Side-chain changes in a minibinder against a CARD domain-containing protein

The binder covered a mostly helical patch of a CARD domain-containing protein from Percomorphaceae, where aromatic and leucine side chains lay among charged ones. All structures and outcomes here were computed, and none came from a binding experiment.

Target sequence: MEEKKLFSVRKEFINRVSTSVLKDLLDVLLQERVINSGEMEDIQAMPRTEKASALIDMVLRKGQLACKILIDAFCKQDPFLSEWLQLKTQR

Starting binder, 92 residues: SPNFSERAKEIIEKIRRLIEEKNADLKELRELVEEAKGAEDLSDDELEELGFVIYDLIREVKERGDEEATRIAAEVFFILLRIRREIQRERQ

The two are predicted to dock like this:
């Protein structure tokens, strides 16, 4: 369910998420141990446009809990976009 | 956007111009509030594009620290969100 929800917004996430929100999301994912420091460094070395796709695709591969953590963090960091995309509808 | 109504194109162009201005014209922003109240007549595609361009405007004025412009632009966004949700409920 969380994987399907996150995948449904993949295109808009990649196209719309800001550099500052990406940075904050990576920090949350590291803190919650969804990613490790090596994965963090790999993503941070990418061009900005590849960072968003790499982040969301990596999380999608890590399962339901990882996806839930990203969705919750995204809703806190960008409430307007997440509300428009209906990520909060289960609150 | 090539198939959008002239009304939708005018509203979208106004928002894009406001994004480019250093100091968003609060009178134009308040006009957008009134225009948003009539957005129920727009197509689903027009409403979706309008939501994304107003989101871009909110981000721009918030980054510049313009609290009043941010508040008004957010009002426009929430009117559009409410209309979109109401349309979706009517189709169930």
């Amino acid at each position: 369910m969380e994987e399907k929800k996150l995948f449904s917004v993949r295109k808009e996430f990649i196209n719309r998420v800001s550099t500052s929100v990406l940075k904050d999301l990576l920090d949350v994912l590291l803190q919650e141990r969804v990613i490790n420091s090596g994965e963090m460094e790999d993503i941070q070395a990418m061009p900005r446009t590849e960072k968003a796709s790499a982040l969301i695709d990596m999380v999608l591969r890590k399962g339901q809990l990882a996806c839930k953590i990203l969705i919750d963090a995204f809703c806190k960091q960008d409430p307007f976009l997440s509300e428009w995309l209906q990520l909060k509808t289960q609150r | 956007s090539p198939n959008f109504s002239e009304r939708a194109k005018e509203i979208i162009e106004k928002i894009r111009r406001l994004i480019e201005e250093k100091n968003a014209d609060l009178k134009e922003l308040r006009e957008l509030v009134e225009e948003a109240k009539g957005a129920e007549d727009l197509s689903d595609d027009e409403l979706e594009e309008l939501g994304f361009v107003i989101y871009d405007l909110i981000r721009e004025v918030k980054e510049r620290g313009d609290e009043e412009a941010t508040r008004i632009a957010a009002e426009v966004f929430f009117i559009l969100l409410r209309i979109r949700r109401e349309i979706q409920r009517e189709r169930q």

From binder helix 3, Phe52 lay against the target's Glu12, Arg16, Leu81, Trp84 and Leu85, while Tyr55, Asp56 and Arg59 made polar contacts. Helix 4 covered the target's Phe80 and Trp84. Each step modified the current lead, initially this design, and was compared with it.

Step 1. E13A with A74L ranked better and became the current lead. Binder position 13, in helix 1, had no lasting target contact either way. Leu74, in helix 4, met the target's Phe80 as alanine had, and may have covered the ring more fully, although the changes were not separated. Binder Gln88 lost its hydrogen bond to target Gln86.

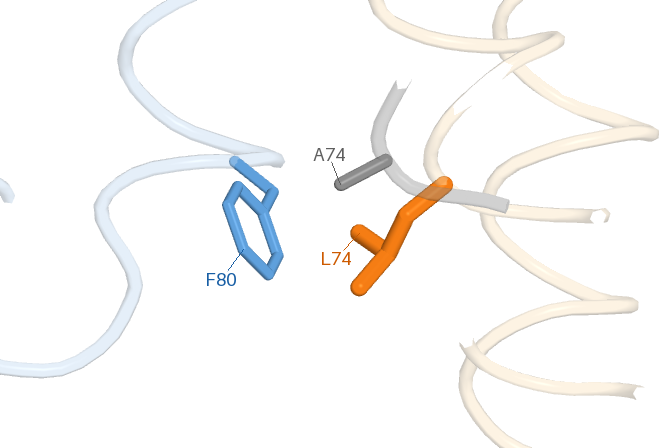
A74L beside target Phe80, with the old side chain in gray, the new one in orange and target residues in blue. Each close-up shows one of several predicted models, with close polar atoms joined by dashes; only those that persist from model to model count as bonds in the text.

Step 2. P2S with F52Y ranked worse and was dropped. Binder Pro2 sat in a loop off the interface, whereas Phe52 was central to it. Tyrosine's hydroxyl may have been hard to accommodate there, but the binder could not be placed reliably enough to tell.

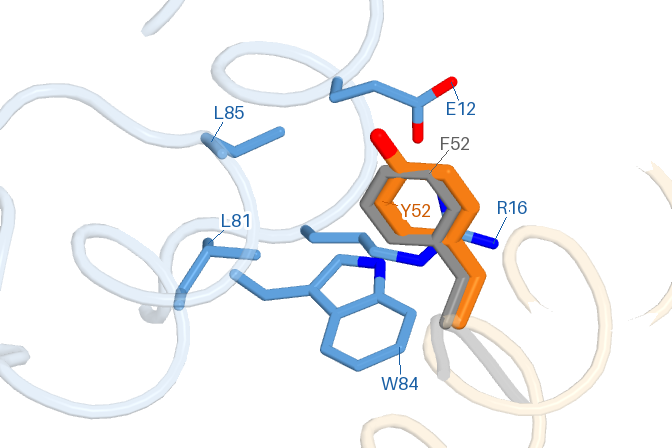
F52Y with target Glu12, Arg16, Leu81, Trp84 and Leu85.

Step 3. Combining F52Y, L80Y and R85H made binding far less likely, by the model, and none was kept. In helix 4, Leu80 had touched target Trp84, and Arg85 had formed a salt bridge with target Glu83. No dependable complex emerged, so crowding by the tyrosines and loss of the charge pair remained only possible causes.

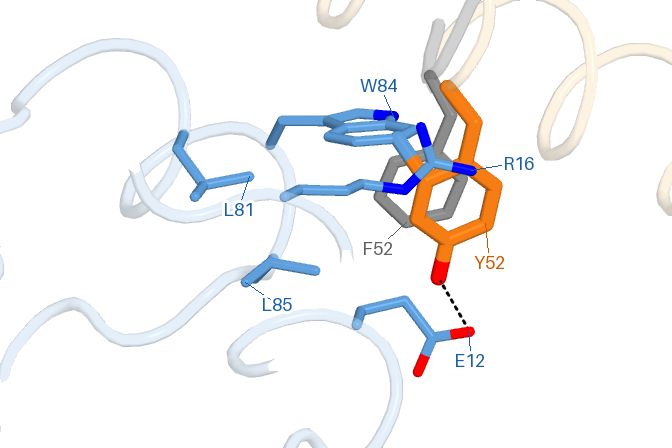
F52Y among target Glu12, Arg16, Leu81, Trp84 and Leu85.

Step 4. F52R and Q88M ranked far worse and were discarded. Binder Gln88 had only grazed target Gln86, while Phe52 had lain against target leucines and Arg16. A positive charge would plausibly suit neither kind of neighbor, though the new binding arrangement was uncertain.

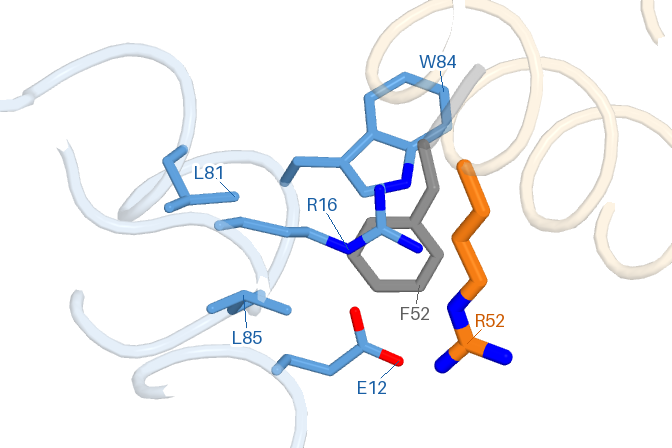
F52R with target Glu12, Arg16, Leu81, Trp84 and Leu85.

Step 5. With R85A and Q88Y the ranking was essentially unchanged, and the current lead stayed. Ala85 gave up the salt bridge to target Glu83. Tyr88 leaned against target Gln86 and hydrogen-bonded to it, while binder Arg84 gained contacts with that residue and the Glu83 backbone. Gains and losses may have cancelled.

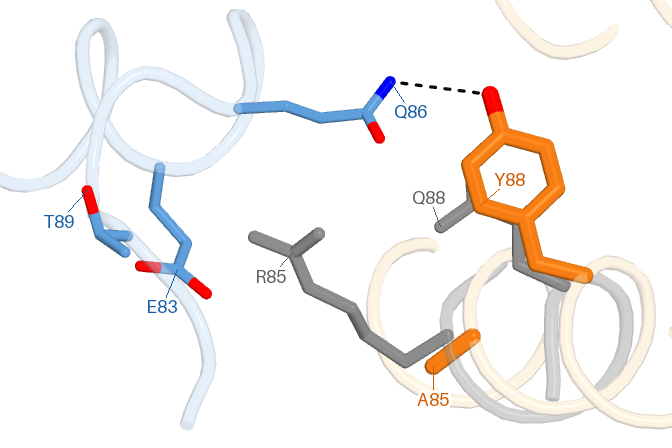
R85A and Q88Y with target Glu83, Gln86 and Thr89.

Step 6. E48F with F52L was more likely to bind, by the model, and both were carried forward. In helix 3, Phe48 kept the backbone hydrogen bond to target Trp84 and added nonpolar contact with Trp84 and Leu85. The smaller Leu52 retained target Glu12, Arg16 and Trp84 but no longer reached Leu81 or Leu85. Binder Leu47 also met Trp84, and Gln88 regained its hydrogen bond. Broader hydrophobic cover around the tryptophan was a plausible benefit.

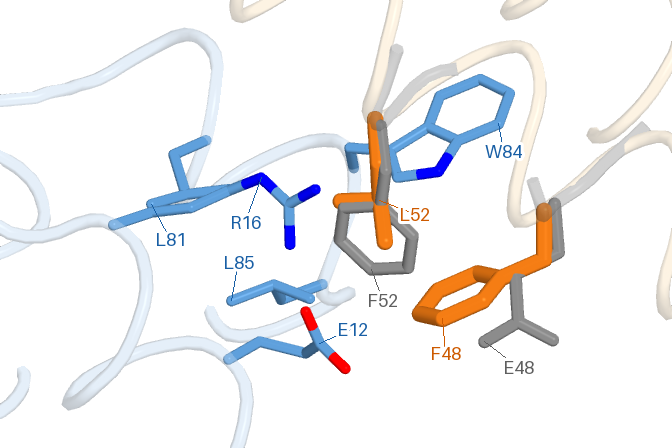
F52L and E48F with target Glu12, Arg16, Leu81, Trp84 and Leu85.

Step 7. L52I, L81Y and R84A together ranked far worse and were rejected. Ile52 lost target Glu12, and Ala84 could not make arginine's hydrogen bond to the target's Trp84 backbone. Tyr81 hydrogen-bonded to target Glu83, but the binder's Arg85 salt bridge and Gln88 hydrogen bond disappeared. These losses may have outweighed the new contacts.

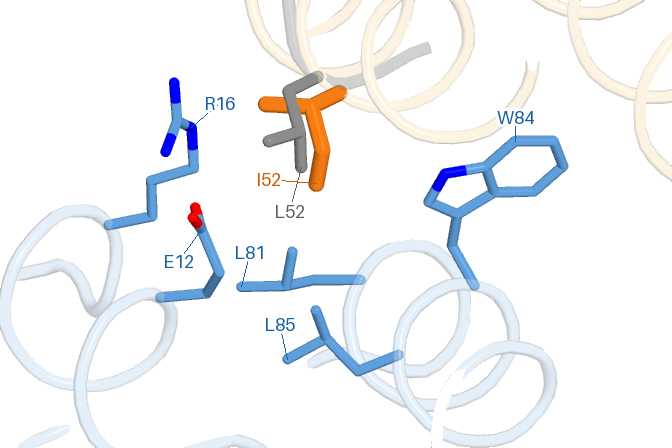
L52I with target Glu12, Arg16, Leu81, Trp84 and Leu85.

Step 8. The pair F48I and L80F ranked worse, leaving the current lead in place. Ile48 preserved the backbone hydrogen bond but lost the ring's contacts with target Trp84 and Leu85, perhaps for lack of reach. Binder Phe80 touched Trp84 as leucine had, and Gln88 lost its hydrogen bond.

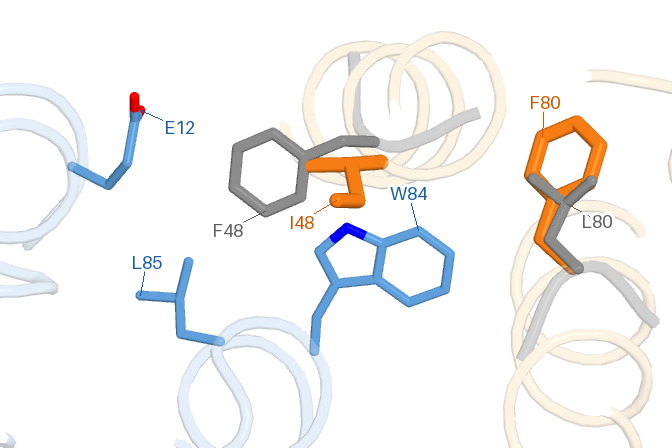
F48I and L80F with target Glu12, Trp84 and Leu85.

Step 9. The reversions F48E, L52F and L74A ranked far worse and were not adopted. Glu48 only brushed target Trp84, and binder Leu47 lost it, although Phe52 recovered target Leu85. Ala74 still met target Phe80. Thinner nonpolar cover of the target's aromatic rings was a likely cost.

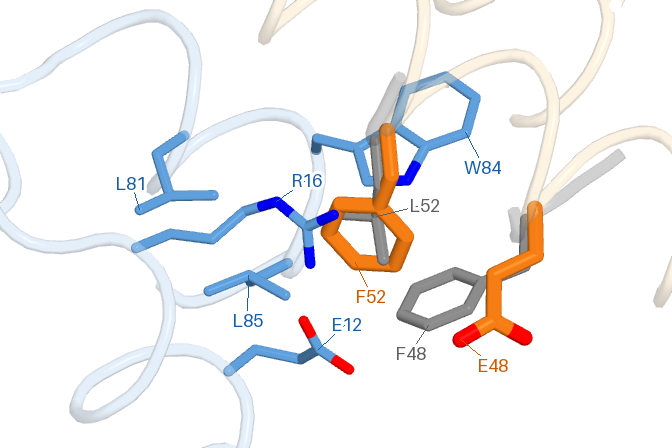
L52F and F48E with target Glu12, Arg16, Leu81, Trp84 and Leu85.

Step 10. By the model, F77M with R84L was far less likely to bind, and both were dropped. In helix 4, Phe77 had spanned target Phe80 and Trp84, whereas Met77 reached only Phe80. Leu84 stayed against Trp84 but could not hydrogen-bond to its backbone, and the binder's Gln88 bond also went. Either change could have been responsible.

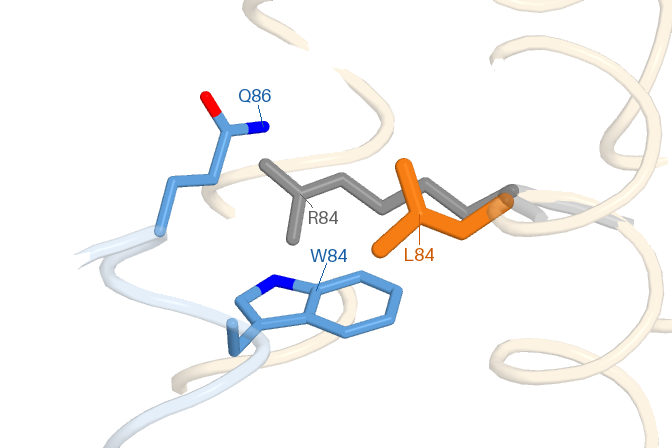
R84L with target Trp84 and Gln86, the old binder overlaid on the new pose.

Step 11. Y55E and L80V ranked far worse and were set aside. Tyr55, in helix 3, had touched target Arg16, Asp78, Phe80 and Leu81 and hydrogen-bonded to Asp78. Glutamate would remove that ring and might repel the aspartate, while valine offered less reach toward target Trp84. The predicted complex was too uncertain to confirm either effect.

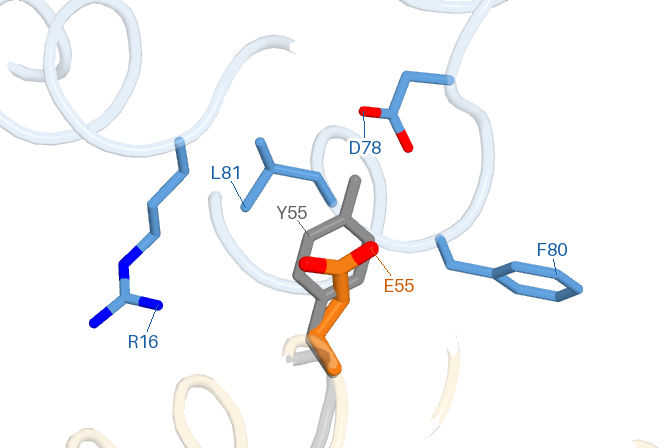
Y55E with target Arg16, Asp78, Phe80 and Leu81.

Step 12. L80F, R84V and R85I produced a far worse ranking, so the current lead stood. The binder's arginines had bonded to the target's Trp84 backbone and Glu83 side chain. Valine and isoleucine can do neither and are less favorable in helices, which may explain the result, but no trustworthy placement was found.

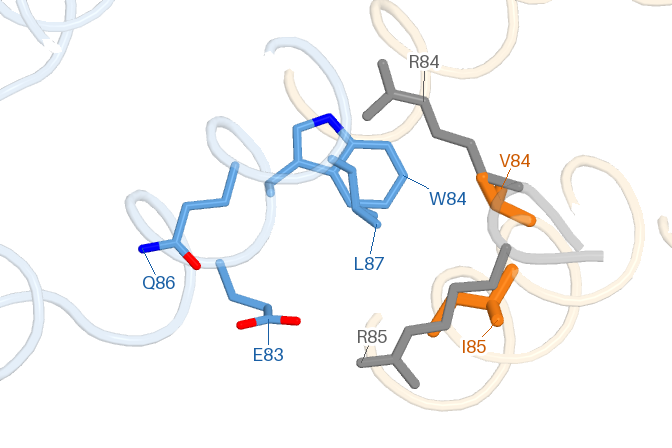
R84V and R85I with target Glu83, Trp84, Gln86 and Leu87.

Step 13. F48E with L74A ranked worse and was not retained. Glu48 touched and hydrogen-bonded to target Trp84 but lost Leu85, and binder Leu47 lost Trp84. Ala74 remained against target Phe80. This variant differed from that of step 9 only in keeping Leu52, so its milder decline suggested that leucine suited this background better than phenylalanine.

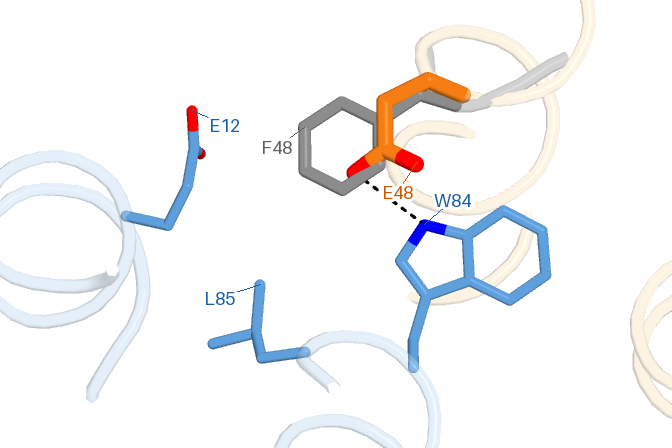
F48E with target Glu12, Trp84 and Leu85.

Step 14. E40R and V76A ranked better, giving a new current lead. Neither binder position, in helices 2 and 4 respectively, consistently touched the target before or after. The contacts did not explain the gain.

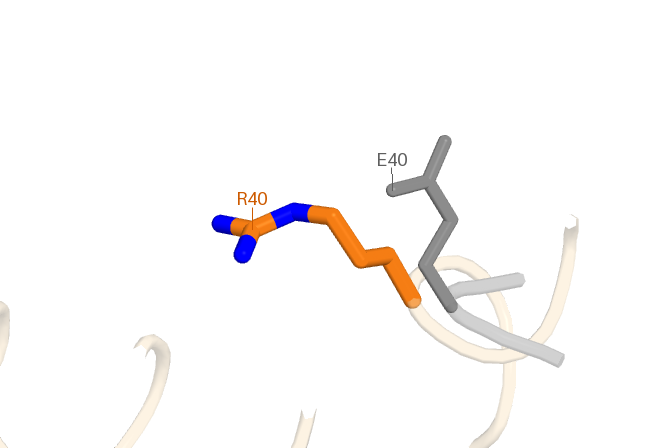
E40R, with no target residue near enough to be drawn.

Step 15. D56L with L81Y made binding far less likely, by the model, and was discarded. In helix 3, Leu56 still touched target Arg16 but lacked aspartate's salt bridge, and binder Glu49 paired with that arginine instead. As in step 7, Tyr81 hydrogen-bonded to target Glu83 while binder Arg85 lost its bridge there. The replacement contacts apparently did not compensate.

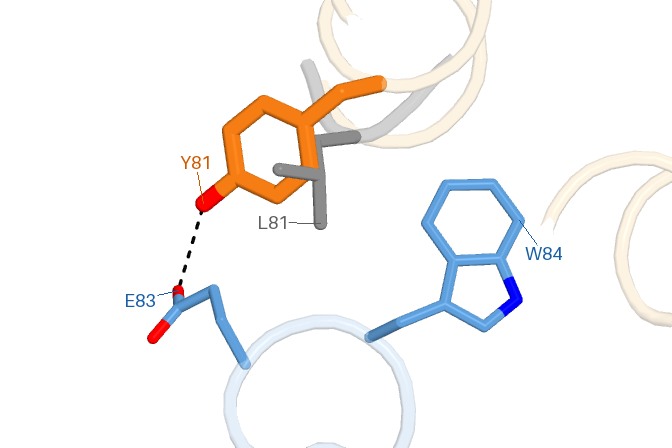
L81Y with target Glu83 and Trp84.

Step 16. F48W, I54V and I83V ranked better and were all kept. Trp48 retained target Leu85 and the backbone bond to Trp84. It exchanged phenylalanine's packing against target Glu12 and Trp84 for a hydrogen bond to Glu12, which an indole NH can donate. Binder Arg84 gained contacts with the target's Glu83 backbone and Gln86. Binder positions 54 and 83 stayed off the interface, but their contribution could not be excluded.

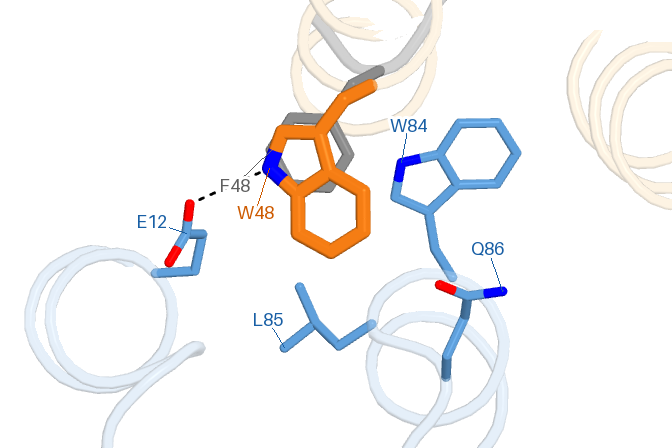
F48W with target Glu12, Trp84, Leu85 and Gln86.

The best design came from step 16 and carried E13A, E40R, E48W, F52L, I54V, A74L, V76A and I83V. It ranked far better than the start, and its interface was predicted with confidence.

Final binder: SPNFSERAKEIIAKIRRLIEEKNADLKELRELVEEAKGARDLSDDELWELGLVVYDLIREVKERGDEEATRIALEAFFILLRVRREIQRERQ

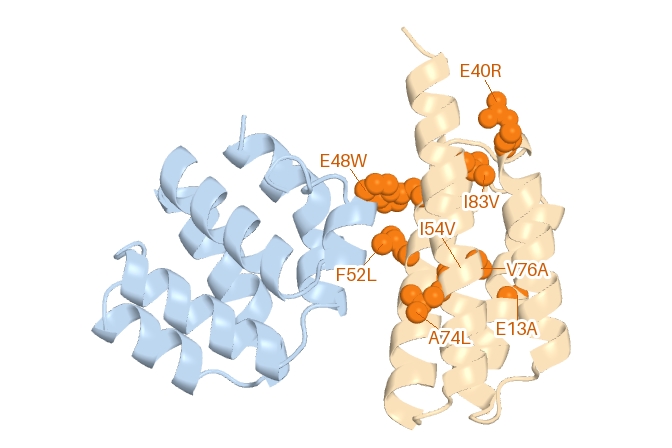
The final complex, with the target in pale blue, the binder in pale orange and side chains that differ from the start as orange spheres.

Overall, the predictions favored nonpolar cover for the target's Phe80 and Trp84, supplied by binder Leu47, Leu52, Leu74, Phe77, Phe78, Leu80 and Leu81, with an aromatic residue at 48 reaching target Leu85. Around this core they favored matched polar partners: binder Tyr55 for target Asp78, Asp56 and Arg59 for target Arg16, Arg84 for the target backbone, and Arg85 for target Glu83, although Arg85 was dispensable alongside Q88Y. The binder choices to avoid, all judged from combined changes, were tyrosine, arginine or isoleucine at 52, glutamate or isoleucine at 48, glutamate at 55, leucine at 56, methionine at 77, aromatics or valine at 80, tyrosine at 81, and nonpolar replacements for Arg84.